A protein surface crowded with arginines poses a problem of charge and fit, because its long, flexible side chains are costly to pull out of water unless they meet well-placed partners. The site studied here, on a type II toxin-antitoxin system RelE/ParE family toxin from Gordonia malaquae, mixed arginines with lysine, histidines, methionine, proline, glutamine and glutamate. All structures and binding outcomes below came from computer prediction, and none was measured experimentally.

Target sequence: MDPGDWQIVLSDEVDRWWGTLSPADTDRARVAINRLRTLGPRLRMPHSRQLSHSLWELRFRCDNAHQRINYTIDADRRIVTLTRFRKQRNNERNEVRRAQGALTRFQEGEHR

Starting 77-residue minibinder: EKLTAEFVRDTYDAAEEAIDDGEDEVGDEILRRFYKESGLPDPGIDLSKMSKKEKKELLKNLKELEKEVEKLEKALQ

Predicted complex (target, then binder):
């Protein structure tokens, strides 16, 4: 057992996008996810960027584009992905807002 | 974490994207992390104070570094 591994939970959005990838692009996305699985909160630029206290951005190339997967780090070595987008020159602000909305909904669903 | 051709290439790609998009603070973060992890001396780059020509020269130097590191890696195999 490797105590350093993090559990990666794919949101429905990320899972659907993952299912659209060619085998080669799946391998590229897997490399990015494996970095996150291994390093968790230690993953830093250029592969990950912290956007706010609880919101992070995984950064990688696949499908001939710069991809972003937004995620939050939960308790018990669990990383929960939220949204995915293809980076374009001026779409970051709107996509971060969308990711924040997804984070809020996830946090409300965790209420006990 | 160390100086490899892959790390230089990943840094180049990310910095070029940030510079092309005018995201100077993101580019600074990428470059600062690169020097810290590679063990190279940090020259204190501040993209907001650099001309377009200076940014192009920076990217050229990273590409040359990638080539030099790649040659060394190949020679050590």

The model could not place this binder reliably on the target. Each step altered the current lead, initially the starting design, and was compared with it.

## Step 1: position 33

The swap p.Arg33His, in the binder's second helix, gave a predicted loss. Neither version had a dependable placement, so contacts could not explain it.

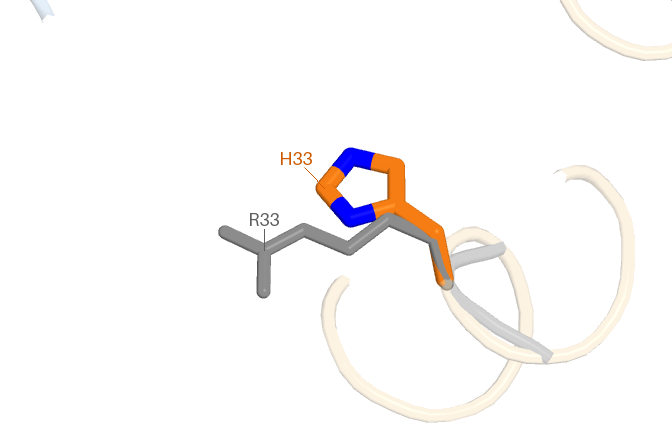
The swap p.Arg33His, with the old binder laid onto the new pose and no target residue near enough to draw (in close-ups, old side chains are gray, new ones orange and target residues blue). Each close-up shows one of several predicted models, with close polar atoms joined by dashes; a bond that most other predictions lack is treated as absent in the text.

## Step 2: position 14

With p.Ala14Tyr, the binder was less likely to bind, by the model. Adding an aromatic ring to the first helix left the pose unresolved.

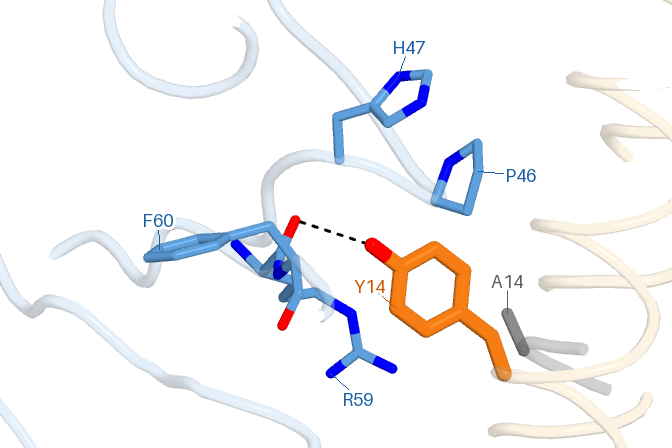
The swap p.Ala14Tyr beside target Pro46, His47, Arg59 and Phe60.

## Step 3: position 10

A predicted loss followed p.Asp10Tyr. It removed a first-helix negative charge, potentially useful against a basic site, but both poses were too uncertain to interpret.

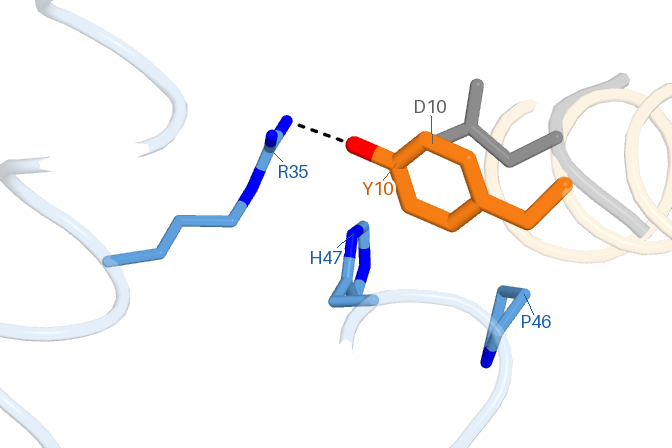
The swap p.Asp10Tyr beside target Arg35, Pro46 and His47.

## Step 4: position 21

The swap p.Asp21Ser produced a predicted loss. A small neutral side chain replaced an acid late in the first helix, and the binder's position remained uncertain.

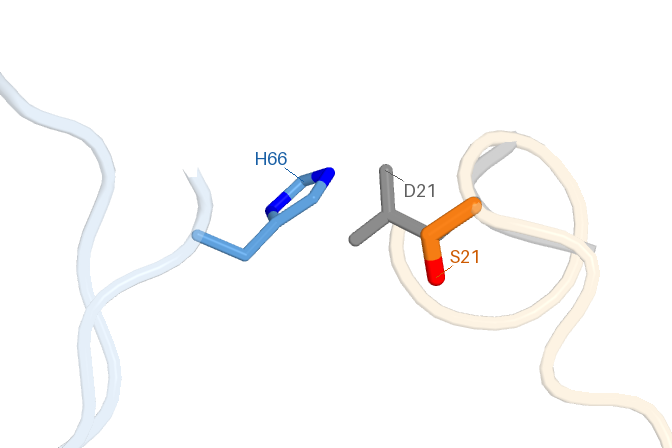
The swap p.Asp21Ser near target His66, with the old binder laid onto the new pose.

## Step 5: position 17

By the model, p.Glu17His made binding less likely. Exchanging this first-helix carboxylate for an imidazole yielded no trustworthy contacts.

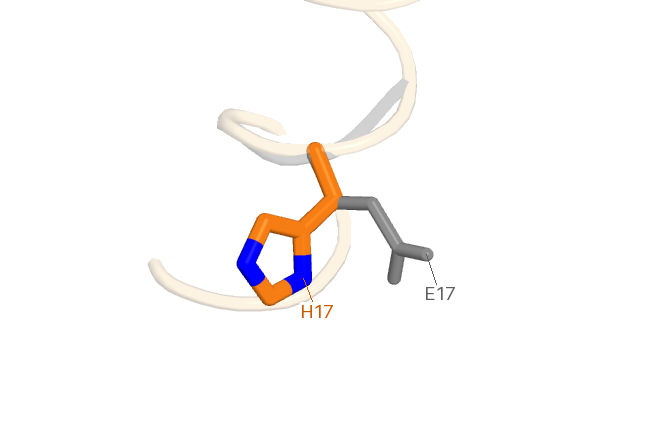
The swap p.Glu17His, with the old binder laid onto the new pose and no target residue near enough to draw.

## Step 6: position 30

The swap p.Ile30Val brought a large predicted gain and became the current lead. The binder now settled into a defined pose, with Val30 in its second helix resting against target Met45 and Pro46. Valine is one carbon smaller than isoleucine and may have fitted this nonpolar loop patch more closely, although there was no reliable earlier pose for comparison.

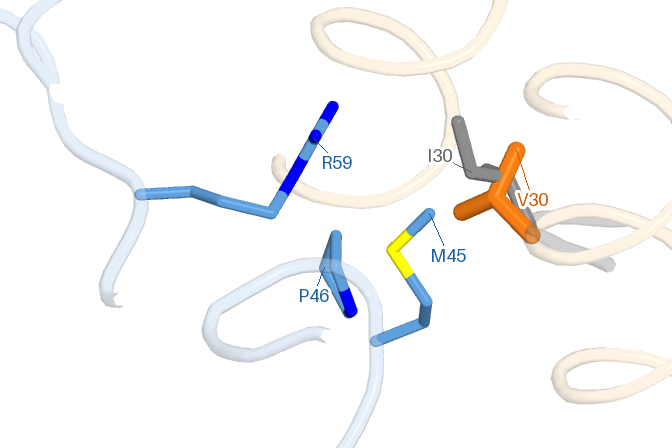
The swap p.Ile30Val beside target Met45, Pro46 and Arg59.

## Step 7: position 17

The swap p.Glu17Asp caused a large predicted loss. In the current lead, Glu17 formed salt bridges with target Arg59 and Arg68, and both touched and hydrogen-bonded to target His66. With aspartate, the defined pose disappeared. The charge was unchanged, so the shorter reach was the likely cause.

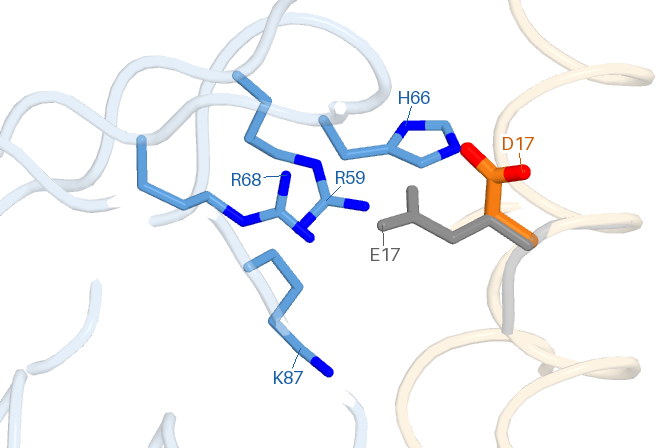
The swap p.Glu17Asp, laid onto the earlier pose, near target Arg59, His66, Arg68 and Lys87.

## Step 8: position 6

After p.Glu6Gln, the model rated binding less likely. Glu6, early in the first helix, had formed a salt bridge with target Arg35, whereas glutamine kept no lasting contact. Binder Val30 also lost touch with target Pro46. The similar size of glutamate and glutamine suggested that the charge mattered.

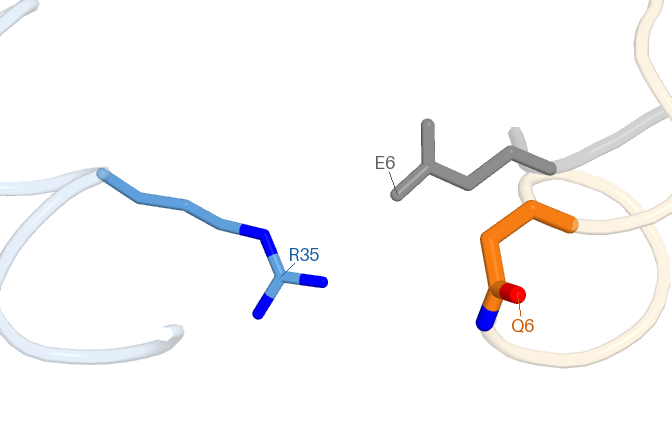
The swap p.Glu6Gln beside target Arg35.

## Step 9: position 29

A large predicted loss came with p.Glu29Lys. From the second helix, Glu29 had lain against target Met45 and Arg49 and formed a salt bridge with the latter. Lysine presumably turned that attraction into repulsion, and the binder could no longer be placed reliably.

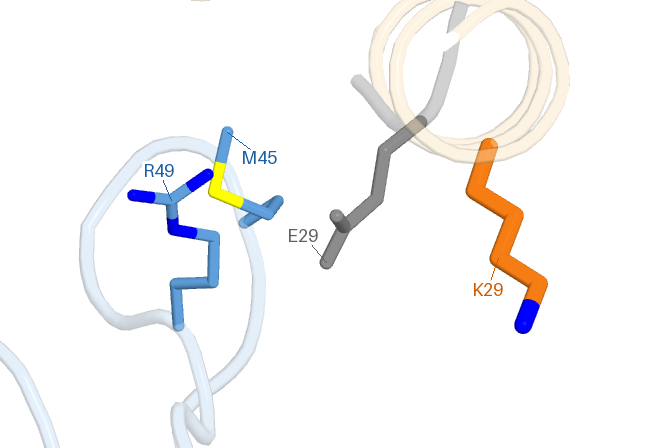
The swap p.Glu29Lys beside target Met45 and Arg49.

## Step 10: position 17

The swap p.Glu17Tyr left the binder far less likely to bind, by the model. The pose became uncertain, consistent with a bulky neutral ring being unable to replace glutamate's links to target Arg59, His66 and Arg68.

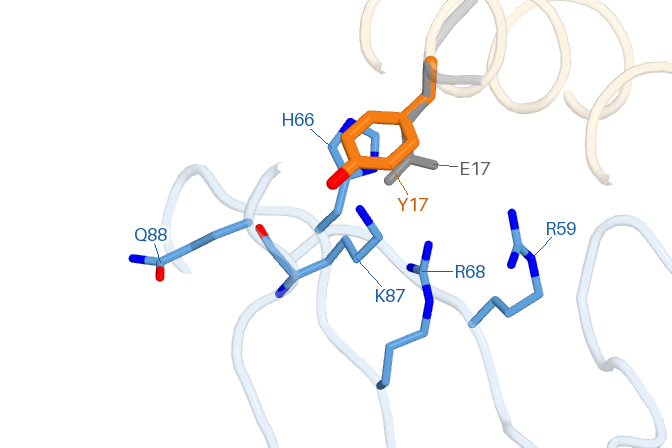
The swap p.Glu17Tyr, laid onto the earlier pose, near target Arg59, His66, Arg68, Lys87 and Gln88.

## Step 11: positions 10 and 17

Together, p.Asp10Ile/p.Glu17Gln gave a large predicted loss. Asp10 had paired with target Arg35 and hydrogen-bonded to target His47 while resting against it. Neutralizing both Asp10 and Glu17 removed their capacity for salt bridges, and no dependable pose remained. The share due to each swap could not be separated.

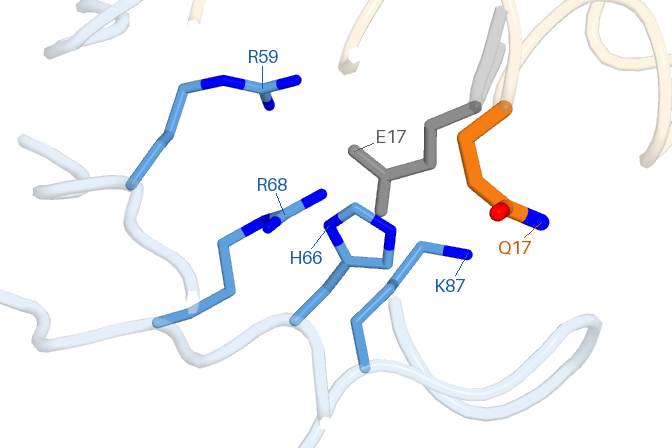
The swap p.Glu17Gln, laid onto the earlier pose, near target Arg59, His66, Arg68 and Lys87.

## Step 12: positions 42 and 68

The pair p.Asp42Tyr/p.Glu68Lys yielded a predicted gain and was carried forward. Neither binder position, 42 in a loop or 68 in the third helix, contacted the target steadily before or after. Binder Asp10 newly touched target Pro46, suggesting an indirect effect that could not be assigned to either swap.

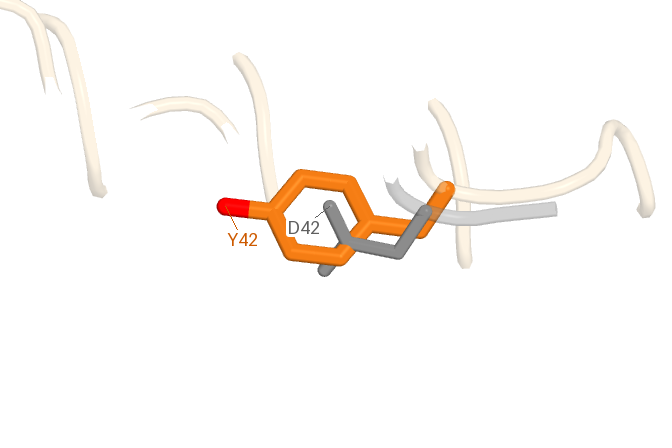
The swap p.Asp42Tyr, with no target residue near enough to draw.

## Step 13: position 23

The model judged binding far less likely with p.Glu23Asp. In the loop between the binder's first two helices, aspartate kept glutamate's salt bridge to target Lys87 but sat close to the negative charge of target Glu92. Binder Phe7 and Val30 both lost contact with target Pro46. Repulsion, or the shorter link to Lys87, may have shifted the binder.

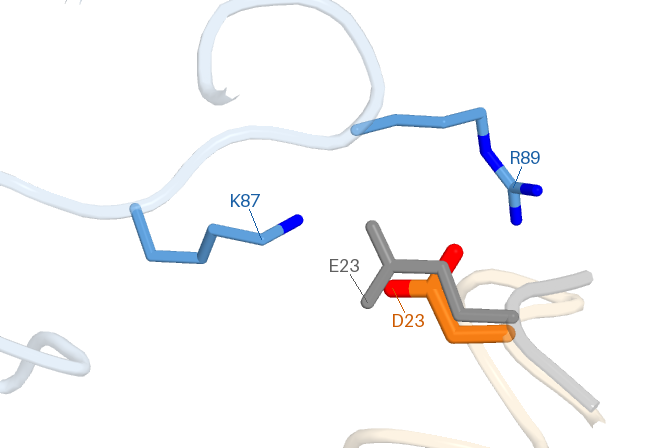
The swap p.Glu23Asp beside target Lys87 and Arg89.

## Step 14: position 12

With p.Tyr12Arg came a predicted gain, and this design became the current lead. Neither side chain at this first-helix position held a target contact. However, neighboring Asp13 gained a salt bridge to target Arg61 and a hydrogen bond to target His66, so the swap may have subtly adjusted how the helix sat.

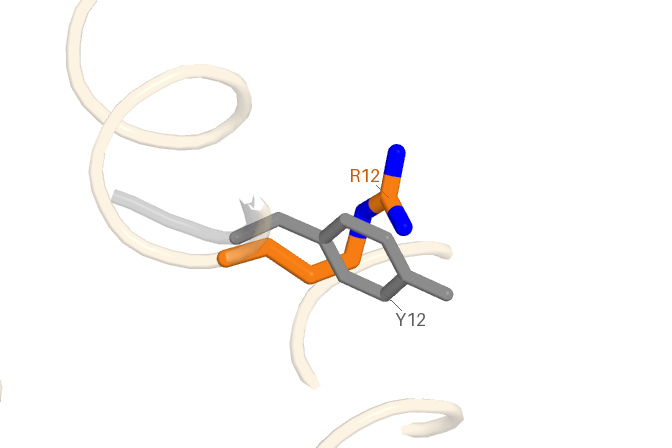
The swap p.Tyr12Arg, with no target residue near enough to draw.

## Step 15: position 23

Applied to the current lead, p.Glu23Asp again produced a large predicted loss. Aspartate once more kept the bridge to target Lys87 while approaching target Glu92. This time, binder Asp13 lost its links to target Arg61 and His66, and binder Asp21 left target Arg89. Preserving the local ion pair was evidently insufficient.

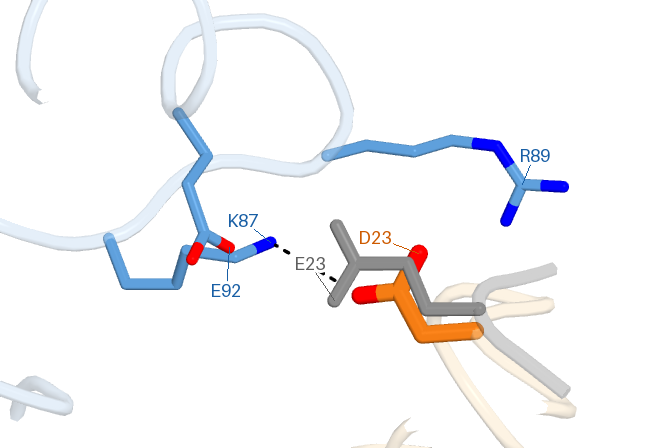
The swap p.Glu23Asp beside target Lys87, Arg89 and Glu92.

## Step 16: position 26

For p.Val26Glu, the outcome was a large predicted loss. Val26, in the second helix, had only grazed target Met45, Arg49 and Arg59. Glutamate lay against Arg49 and formed salt bridges with target Arg49, Arg59 and Arg68, but both it and binder Glu23 came near target Glu92. The binder's Asp13 also lost target His66, and its Asp21 lost target Arg89. Crowding of negative charge probably outweighed the new bridges.

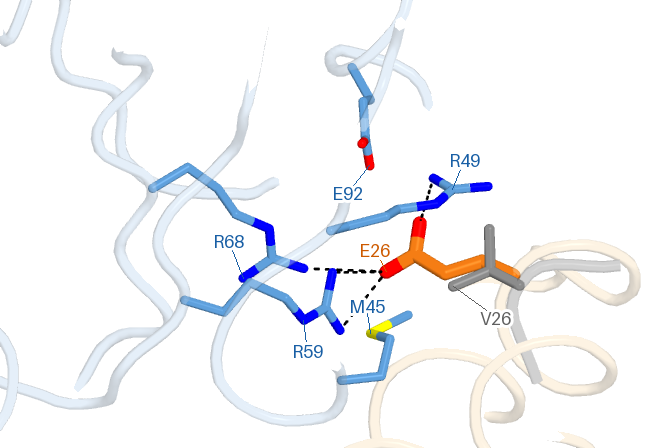
The swap p.Val26Glu among target Met45, Arg49, Arg59, Arg68 and Glu92.

## Step 17: position 23

The swap p.Glu23Met made binding far less likely, by the model. Methionine gave up the salt bridge to target Lys87 without finding another steady contact, and binder Asp21 again parted from target Arg89. Taken with the aspartate results, this suggested that the position needed both glutamate's charge and its length.

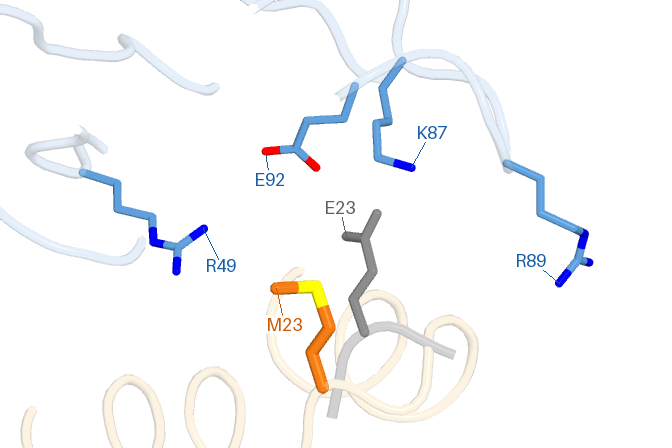
The swap p.Glu23Met near target Arg49, Lys87, Arg89 and Glu92.

## Step 18: positions 7 and 23

Combining p.Phe7Tyr/p.Glu23Asp resulted in a predicted loss. In the first helix, Tyr7 rested on target Pro46 as phenylalanine had, while Asp23 again paired with target Lys87 close to Glu92. The hydrogen bond to target His66 passed from binder Asp13 to Glu17. The loss was milder than with p.Glu23Asp alone, so tyrosine may have partly compensated, although its own contact did not show how.

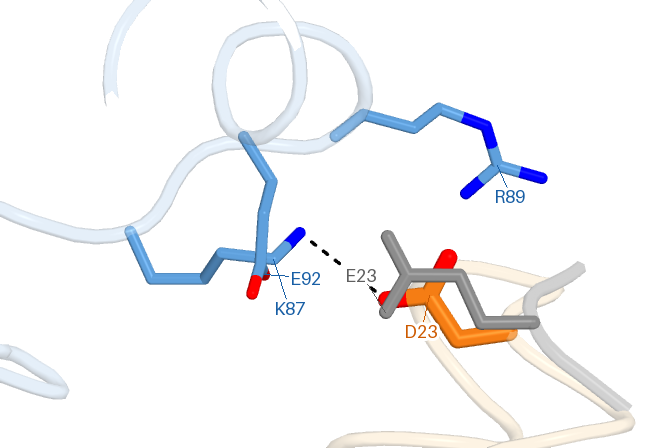
The swap p.Glu23Asp beside target Lys87, Arg89 and Glu92.

## Step 19: position 26

A large predicted loss accompanied p.Val26Asp. Valine's light contacts with target Met45, Arg49 and Arg59 gave way to an unresolved pose. As with glutamate, an added acid seemed poorly tolerated here despite the nearby arginines.

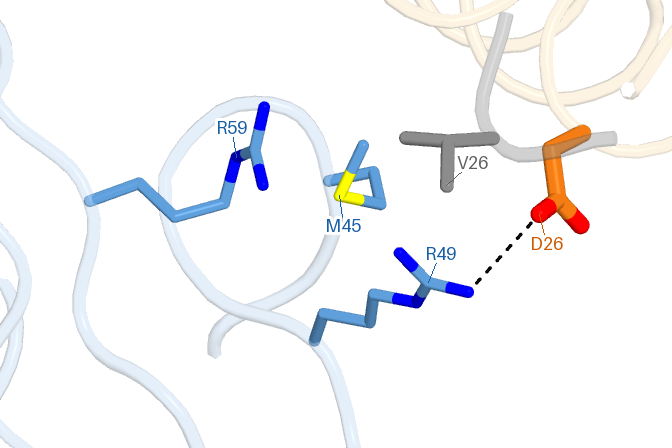
The swap p.Val26Asp beside target Met45, Arg49 and Arg59.

## The final design and the target's preferences

The best design overall came from step 14 and carried p.Tyr12Arg/p.Ile30Val/p.Asp42Tyr/p.Glu68Lys. By the model, it was far more likely to bind than the starting design, and its interface was confidently placed.

Final sequence: EKLTAEFVRDTRDAAEEAIDDGEDEVGDEVLRRFYKESGLPYPGIDLSKMSKKEKKELLKNLKELEKKVEKLEKALQ

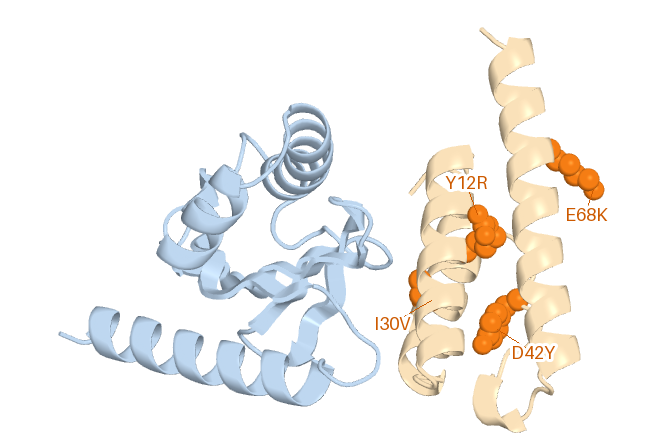
The whole final complex, with the target pale blue, the binder pale orange and side chains that differ from the start as orange spheres.

The predictions favored precisely placed acids around a small nonpolar contact. Along the binder's first helix, Glu6 and Asp10 paired with target Arg35, Asp13 with Arg61, Glu17 with Arg59 and Arg68, and Asp21 with Lys87. Binder Asp10 and Asp13 also hydrogen-bonded to target His47 and His66, respectively, and binder Asp20 made a backbone hydrogen bond with target Arg89. Beyond that helix, binder Glu23 paired with target Lys87 and Glu29 with Arg49. Glutamate's full length was preferred at positions 17 and 23.

The target's Met45–Pro46 patch was covered by the binder's aromatic Phe7 and compact Val30, with valine strongly favored over isoleucine. Binder Arg33 also lay against target Met45 and Arg44, despite sharing the latter's charge. Arg12 and the Tyr42/Lys68 pair were favored without contacting the target.

The predictions argued against neutralizing or reversing the acids tested, shortening Glu17 or Glu23, and replacing Val26 with an acid. Even on this basic surface, they favored keeping further negative charge away from target Glu92.